The target is a heavy metal transporter from Mycoplasmatota, or possibly one domain of it: MKLIKYKMTGLTCEGCTCGHCGQPILIYLKCMDGILKVTPDFEEDMVLIEYDQDVISPKAIVDLVKNRGYSIDEI

The starting binder is a 122-residue nanobody: QVQLQESGGGLVQAGGSLRLSCAASGTFSGILFMGWYRQAPGKERELVAGINSNGDAAYADSVKGRFTISRDNAKNTVYLQMNSLKPEDTAVYYCAVDVLPDSSGSRLQNYWGQGTQVTVSS

The predicted pose of the binder on its target:
Amino acid sequence: MKLIKYKMTGLTCEGCTCGHCGQPILIYLKCMDGILKVTPDFEEDMVLIEYDQDVISPKAIVDLVKNRGYSIDEI
Amino acid sequence: QVQLQESGGGLVQAGGSLRLSCAASGTFSGILFMGWYRQAPGKERELVAGINSNGDAAYADSVKGRFTISRDNAKNTVYLQMNSLKPEDTAVYYCAVDVLPDSSGSRLQNYWGQGTQVTVSS
């Protein structure tokens, strides 16, 4: 099990720090095999992900997020 | 090479219930995500619920407490039980899956169903 932190643009809506604009990508990640925990920081547009490296890779996570239209970079 | 077969939509009165089904078939080594999206006329497609192979599920706030997602791994089938339906739930519902095409660590592949209409009358 490993932890990784990403910068993920688009988690917050225009003009607020509420997280409803990021809900679709967060729900998607929470329901993906190999992802154990998803902890967003809406003020910093960051997400901490705990994952099973034997099931899913950081590259796969990046690809999934980009395929859903969000920007993502490893910190 | 993945086919999704959706069923279970239709017309229902407000307060009623419907159960959607989506069966995945074809060539793949595993299904890492199964979920339901919906799209109302003139609106963008939105994620309604998702579920992993362990049965861990998450829901959009608009459907929490009314919709239940479940999964039968032996049949590669995902279900959406929709209770206490409202006219605002009227949309085309799509199942979506992310599969591993083989065990060699290939890139995940995303597939969508053809969509099934759900209409909730007042």
């Amino acid at each position: 099990m490993k932890l990784i932190k990403y910068k993920m643009t688009g988690l917050t809506c225009e003009g607020c720090t509420c997280g409803h604009c990021g809900q679709p990508i967060l729900i998607y990640l929470k329901c993906m095999d190999g992802i154990l925990k998803v902890t967003p920081d809406f003020e910093e547009d960051m997400v901490l992900i705990e994952y099973d490296q034997d099931v899913i890779s950081p590259k796969a996570i990046v690809d999934l997020v980009k395929n859903r239209g969000y920007s993502i970079d490893e910190i | 090479q993945v086919q999704l077969q959706e069923s279970g939509g239709g017309l229902v009165q407000a307060g009623g219930s419907l159960r959607l089904s989506c069966a995945a078939s074809g060539t793949f080594s595993g299904i890492l995500f199964m979920g339901w999206y919906r799209q109302a006329p003139g609106k963008e497609r939105e994620l309604v619920a998702g579920i992993n192979s362990n049965g861990d599920a998450a829901y959009a706030d608009s459907v929490k407490g009314r919709f239940t997602i479940s999964r039968d791994n032996a049949k590669n089938t995902v279900y959406l039980q929709m209770n206490s339906l409202k006219p605002e739930d009227t949309a085309v519902y799509y199942c979506a899956v992310d599969v591993l095409p083989d065990s060699s660590g290939s890139r995940l592949q995303n597939y969508w169903g053809q969509g099934t209409q759900v209409t909730v009358s007042s």

With each chain numbered sequentially, the site spans the target's helical residues P24, I27, Y28, C31, A60, L64, N67 and R68 and its loop residues M32, D33 and V55 to S57. The binder's CDR1 and CDR2 loops meet target C31 to D33, its CDR3 reaches target Y28, L64 and R68, and its framework contributes Y37 and L47.

All structures and outcomes here are computed, not measured. Each step swaps binder residues in the baseline, the best design so far, and only improvements carry forward.

## Step 1: Positions 32, 33 and 57

Q: Is swapping L to F at position 32, F to R at 33 and A to V at 57 a gain, a loss or neutral for binding?

A: A large predicted loss. Binder L32 and F33 normally cover target Y28 and C31 to D33. Arginine may suit this mostly nonpolar patch poorly, but the variant cannot be placed reliably and no swap is isolated.

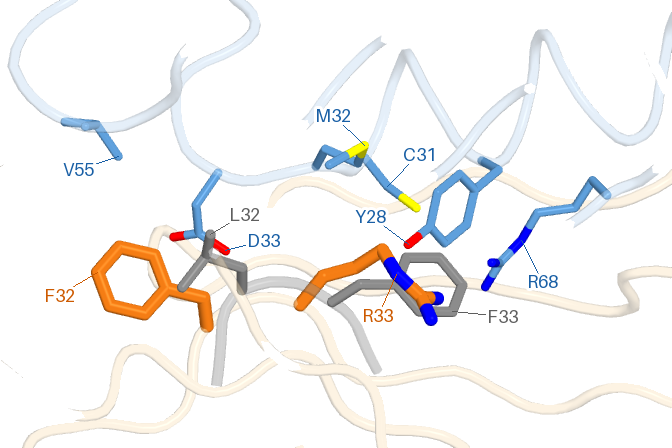
F to R at 33 and L to F at 32 near target Y28 and C31 to D33, with old side chains gray, new ones orange and target residues blue. In every panel, a dashed line is a polar contact in that particular model; some don't hold up in repeat predictions, and the text doesn't count them.

## Step 2: Positions 98 and 107

Q: Can D to E at position 98, with R to Q at 107, be regarded as beneficial?

A: No, it is predicted to be inconsequential. E98 keeps the hydrogen bond to target Y28 and the salt bridge to target R68. Q107 gives up a salt bridge to target D63, which may be dispensable or offset by new contacts elsewhere.

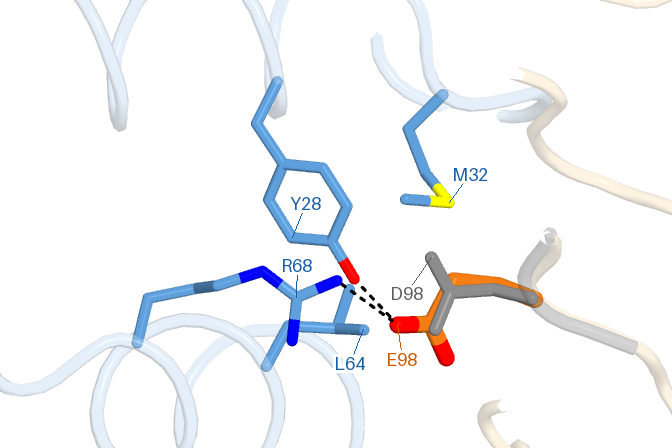
D to E at 98, beside target Y28 and R68.

## Step 3: Position 32

Q: Does L to W at position 32 give tighter, looser or the same binding?

A: Looser, by prediction. Leucine rests against target M32 and D33, bonding backbone to backbone with the latter. Tryptophan leaves the placement uncertain, perhaps because its rings fit poorly.

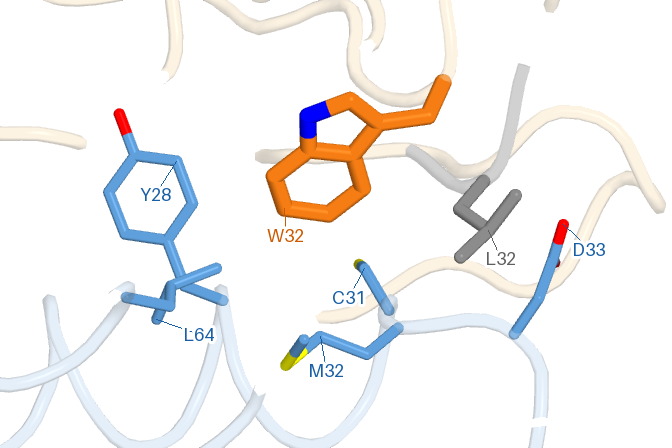
L to W at 32, near target M32 and D33.

## Step 4: Positions 52 and 59

Q: Gain, loss or neutral: N to W at position 52, with Y to F at 59?

A: A predicted loss. N52 sits against target C31 and D33, while Y59 grazes target I27. Tryptophan may crowd the site, but no dependable complex emerges to confirm it.

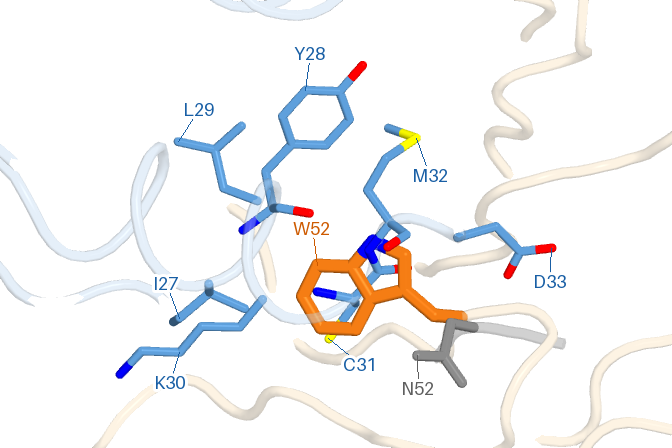
N to W at 52, overlaid on the baseline pose beside target I27 to D33.

## Step 5: Position 32

Q: Does L to I at position 32 benefit engagement of the target?

A: No, it is predicted to be detrimental. Isoleucine keeps the same contacts with target M32 and D33, so they do not explain the drop.

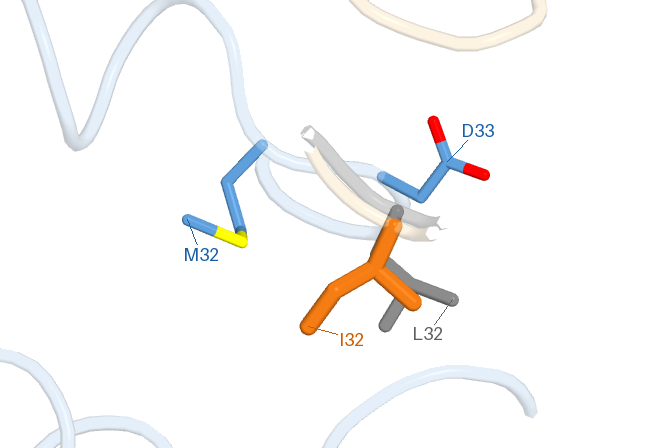
L to I at 32, beside target M32 and D33.

## Step 6: Position 30

Q: What is the verdict on G to R at position 30: tighter, looser or the same?

A: Tighter, as modelled. Glycine makes no lasting contact, whereas arginine forms a salt bridge with target D33 and leans on target V55. Its charged tip and long stem appear to suit an acid beside a nonpolar residue. R30 joins the baseline.

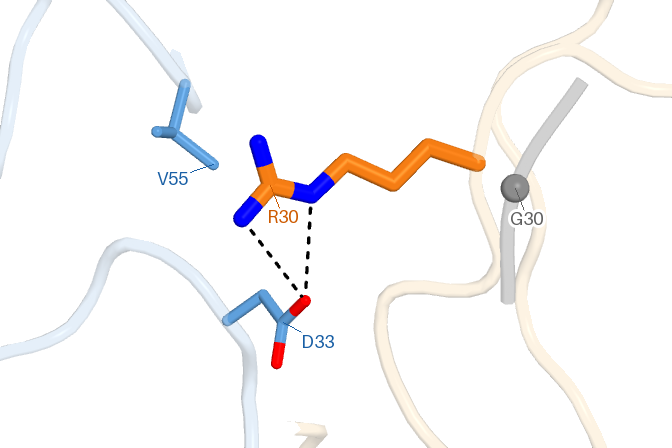
G to R at 30, with target D33 and V55.

## Step 7: Positions 59 and 108

Q: Is Y to S at position 59, with L to A at 108, a gain, a loss or neutral?

A: A predicted gain, and both carry forward. Position 59 still grazes target I27, and 108 still meets target L64. Nearby contacts shift, with binder Y37 settling against target R68 and binder D98 against target L64, so smaller side chains may let the binder seat differently.

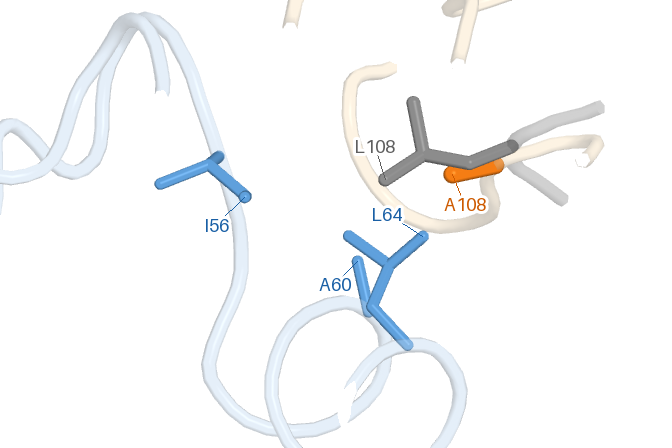
L to A at 108, near target I56, A60 and L64.

## Step 8: Positions 53, 57 and 108

Q: Is it beneficial to swap S to P at position 53, A to S at 57 and A to F at 108?

A: No, it is expected to be detrimental. F108 spreads over target D63, L64 and N67, but P53 loses serine's hydrogen bonds to target D33. Proline has neither a hydroxyl nor a backbone NH, a plausible cost, though bulk at 108 may also matter.

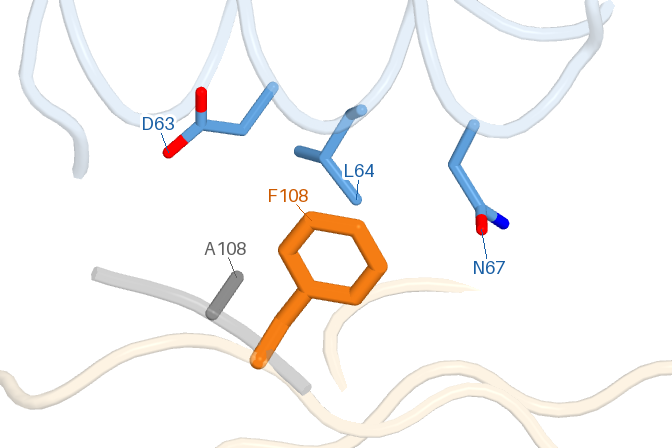
A to F at 108, with target D63, L64 and N67.

## Step 9: Positions 98 and 105

Q: Tighter, looser or the same: D to Y at position 98, with G to Y at 105?

A: Far looser, by prediction. Y98 touches target M32 and L64 but forfeits the hydrogen bond to target Y28 and the salt bridge to target R68. Y105 finds no stable partner. Losing the acid is the likelier cause.

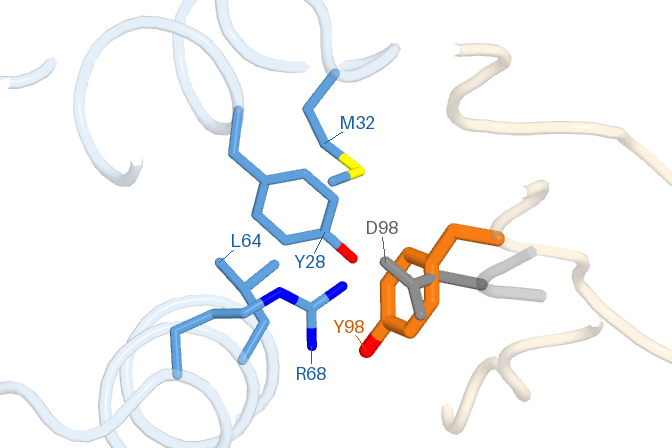
D to Y at 98, among target Y28, M32, L64 and R68.

## Step 10: Position 32

Q: On the current baseline, is L to W at position 32 a gain, a loss or neutral?

A: A large predicted loss. Tryptophan reaches target I56 and L64, but the backbone bond to target D33 disappears and binder R30 leaves target V55. The extra bulk seems to displace CDR1.

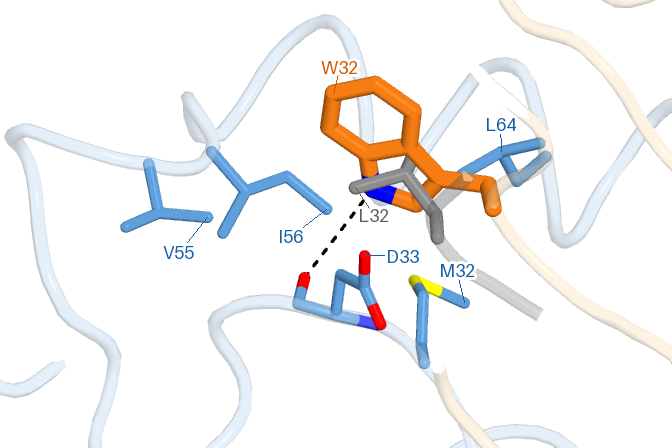
L to W at 32, with target D33, I56 and L64.

## Step 11: Positions 32 and 108

Q: Can L to F at position 32, with A to D at 108, be called beneficial?

A: No, it is predicted to be strongly detrimental. F32 keeps the backbone bond and adds nonpolar contacts, but D108 loses target L64, and binder Y37 loses its hydrogen bond to target R68. A charge probably sits badly against leucine, though either swap could be responsible.

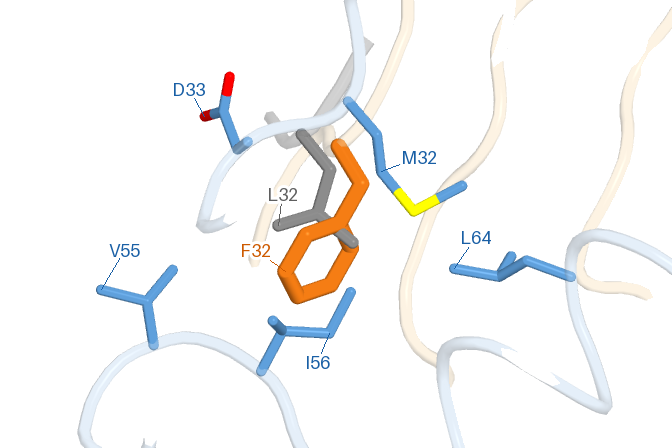
L to F at 32, with target D33, V55, I56 and L64.

## Step 12: Positions 59 and 106

Q: Does S to Y at position 59, with S to E at 106, make binding tighter, looser or the same?

A: About the same, as computed. Either residue at 59 only brushes target I27, and E106 skims the surface around target K59. Restoring tyrosine at no evident cost hints that A108 mattered more in step 7.

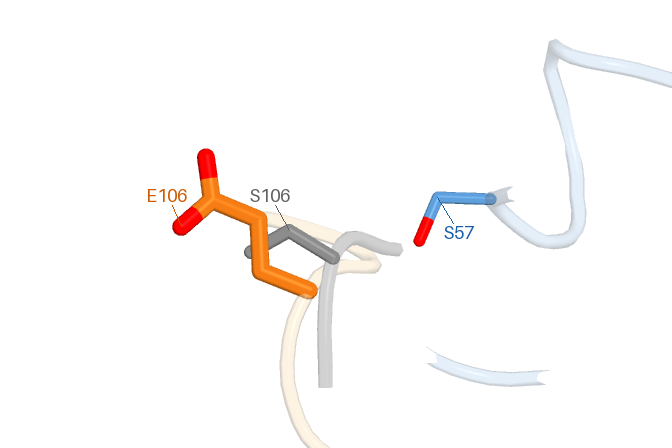
S to E at 106, near target S57.

## Step 13: Positions 100, 106 and 110

Q: Gain, loss or neutral: L to Y at position 100, S to E at 106 and N to D at 110?

A: A predicted gain, and all three enter the baseline. Where leucine grazed target V55, Y100 lies against target I56 and A60 and hydrogen-bonds to the backbone of target S57. D110 keeps its bond to target N67 and adds a salt bridge to target R68. E106 stays peripheral, so the other two look more influential, though neither is tested alone.

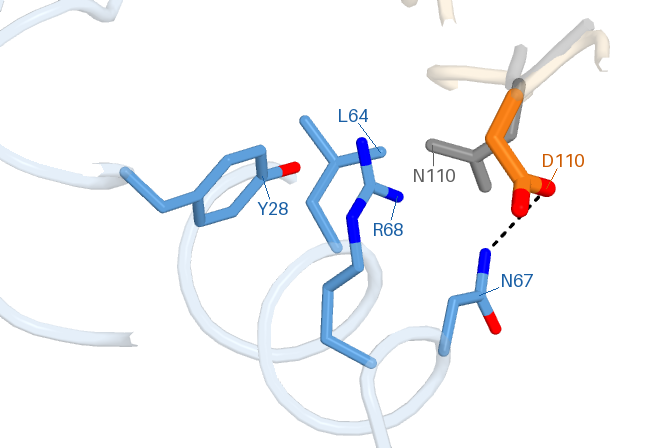
N to D at 110, with target N67 and R68.

## Step 14: Positions 50 and 53

Q: Is G to Y at position 50, with S to R at 53, beneficial?

A: No, it is modelled as strongly detrimental, with no trustworthy placement. G50 lies close to target C31, where a ring may not fit, and replacing S53 removes a hydroxyl that bonds to target D33.

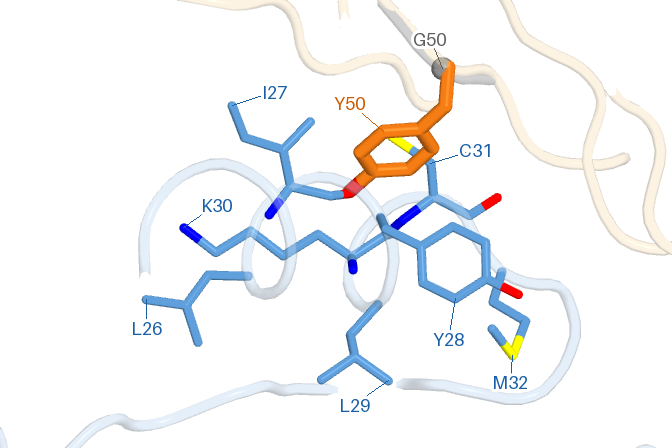
G to Y at 50, overlaid on the baseline pose beside target L26 to M32.

## Step 15: Positions 58, 106 and 109

Q: Tighter, looser or the same: A to D at position 58, E to R at 106 and Q to E at 109?

A: About the same, by prediction. D58 makes fuller contact with target I27, while 106 and 109 still only brush target K59 and L64. These edge positions appear tolerant of charge changes.

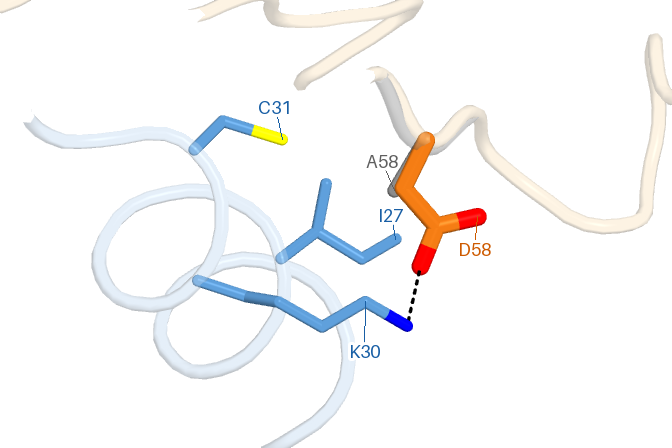
A to D at 58, near target I27, K30 and C31.

## Step 16: Positions 33 and 108

Q: Is F to Y at position 33, with A to D at 108, a gain, a loss or neutral?

A: A large predicted loss. Y33 still covers target Y28 and C31, but D108 abandons target A60 and L64, and binder R30 loses its salt bridge. As in step 11, suspicion falls on an acid facing a nonpolar patch, without proof.

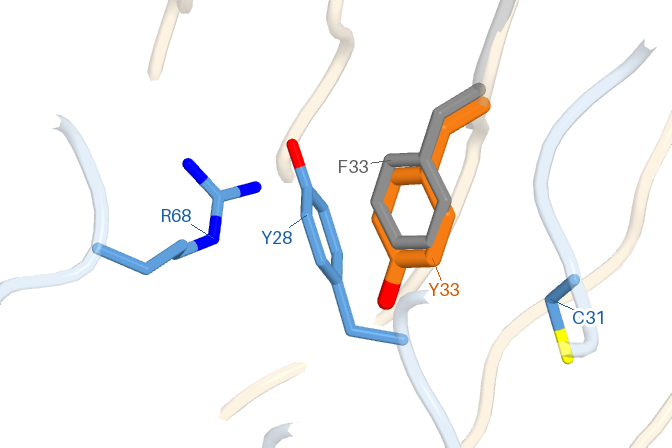
F to Y at 33, with target Y28, C31 and R68.

## Step 17: Positions 51 and 106

Q: Does I to L at position 51, with E to W at 106, benefit engagement?

A: No, it is predicted to be strongly detrimental. Position 51 stays marginal to target C31, while W106 gains contact with target D54, V55 and I56. The contacts do not explain this result.

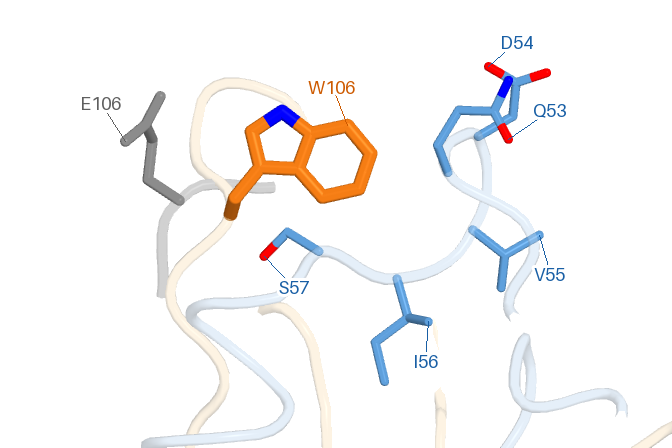
E to W at 106, beside target Q53 to S57.

## Step 18: Position 50

Q: What is the verdict on G to F at position 50: tighter, looser or the same?

A: Far looser, as modelled. This swap alone leaves no reliable binding arrangement, suggesting that glycine's place beside target C31 has no room for a ring.

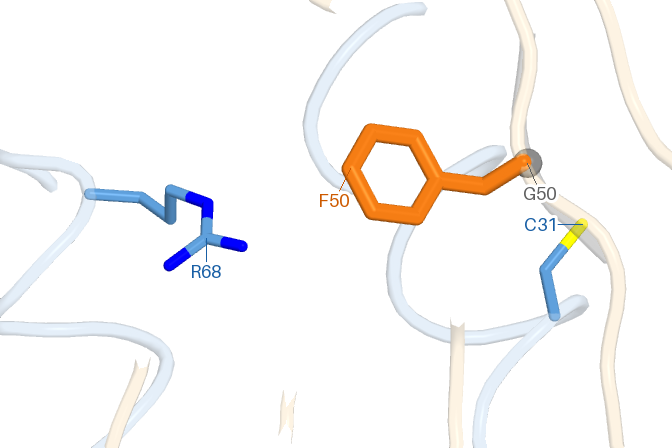
G to F at 50, overlaid on the baseline pose with target C31 and R68.

## Step 19: Position 50

Q: Gain, loss or neutral: G to D at position 50?

A: A large predicted loss, again without a dependable complex. Aspartate is smaller than the rings and charged, yet also fares badly. Having no side chain may be what lets glycine approach target C31.

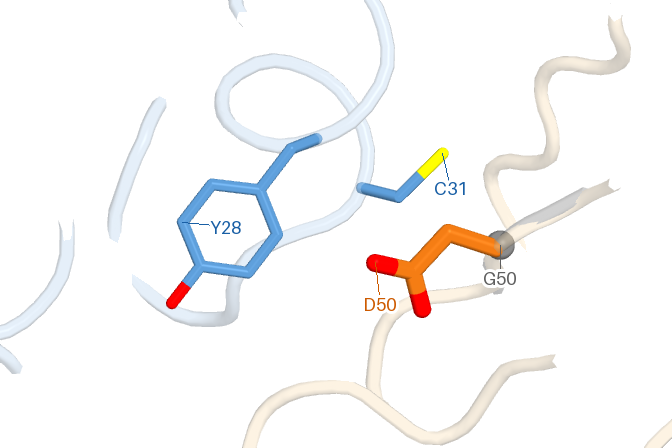
G to D at 50, overlaid on the baseline pose with target Y28 and C31.

## What this target wants

The best design comes from step 13 and is predicted to bind far better than the start. It carries R30, S59, Y100, E106, A108 and D110: QVQLQESGGGLVQAGGSLRLSCAASGTFSRILFMGWYRQAPGKERELVAGINSNGDAASADSVKGRFTISRDNAKNTVYLQMNSLKPEDTAVYYCAVDVYPDSSGERAQDYWGQGTQVTVSS

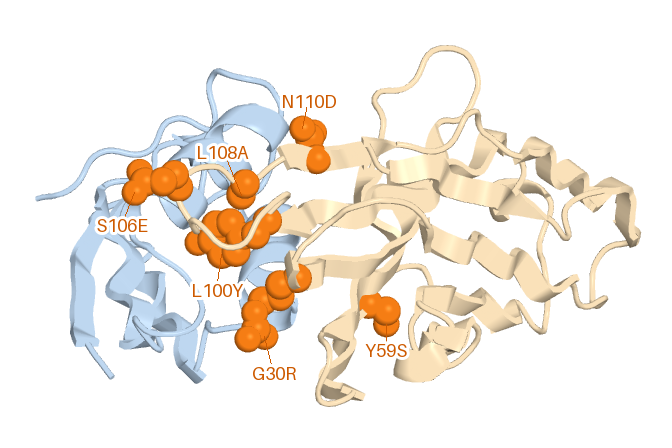
The final complex, with the target pale blue, the binder pale orange and side chains that differ from the start as orange spheres.

Around target D33, the predictions favor arginine at binder position 30, the only improvement made by a lone swap, together with hydrogen bonds from binder S53 and the backbone of binder L32. Leucine outperforms every alternative tried at 32. Binder F33, L47 and N52 cover the neighboring surface around target I27, Y28 and C31.

Around target R68, they favor acids at binder positions 98 and 110, supported by framework Y37 and W112. On the nonpolar patch of target I56, A60 and L64, they favor a tyrosine at 100 that can also hydrogen-bond and a small alanine at 108, although these preferences come from combined swaps.

The predictions argue against replacing binder G50 or placing aromatics at 32 and, less directly, against an acid at 108 or removing the polar groups at 53 and 98. Added contact alone is a poor guide: bulky swaps often touch more of the target and still fare worse.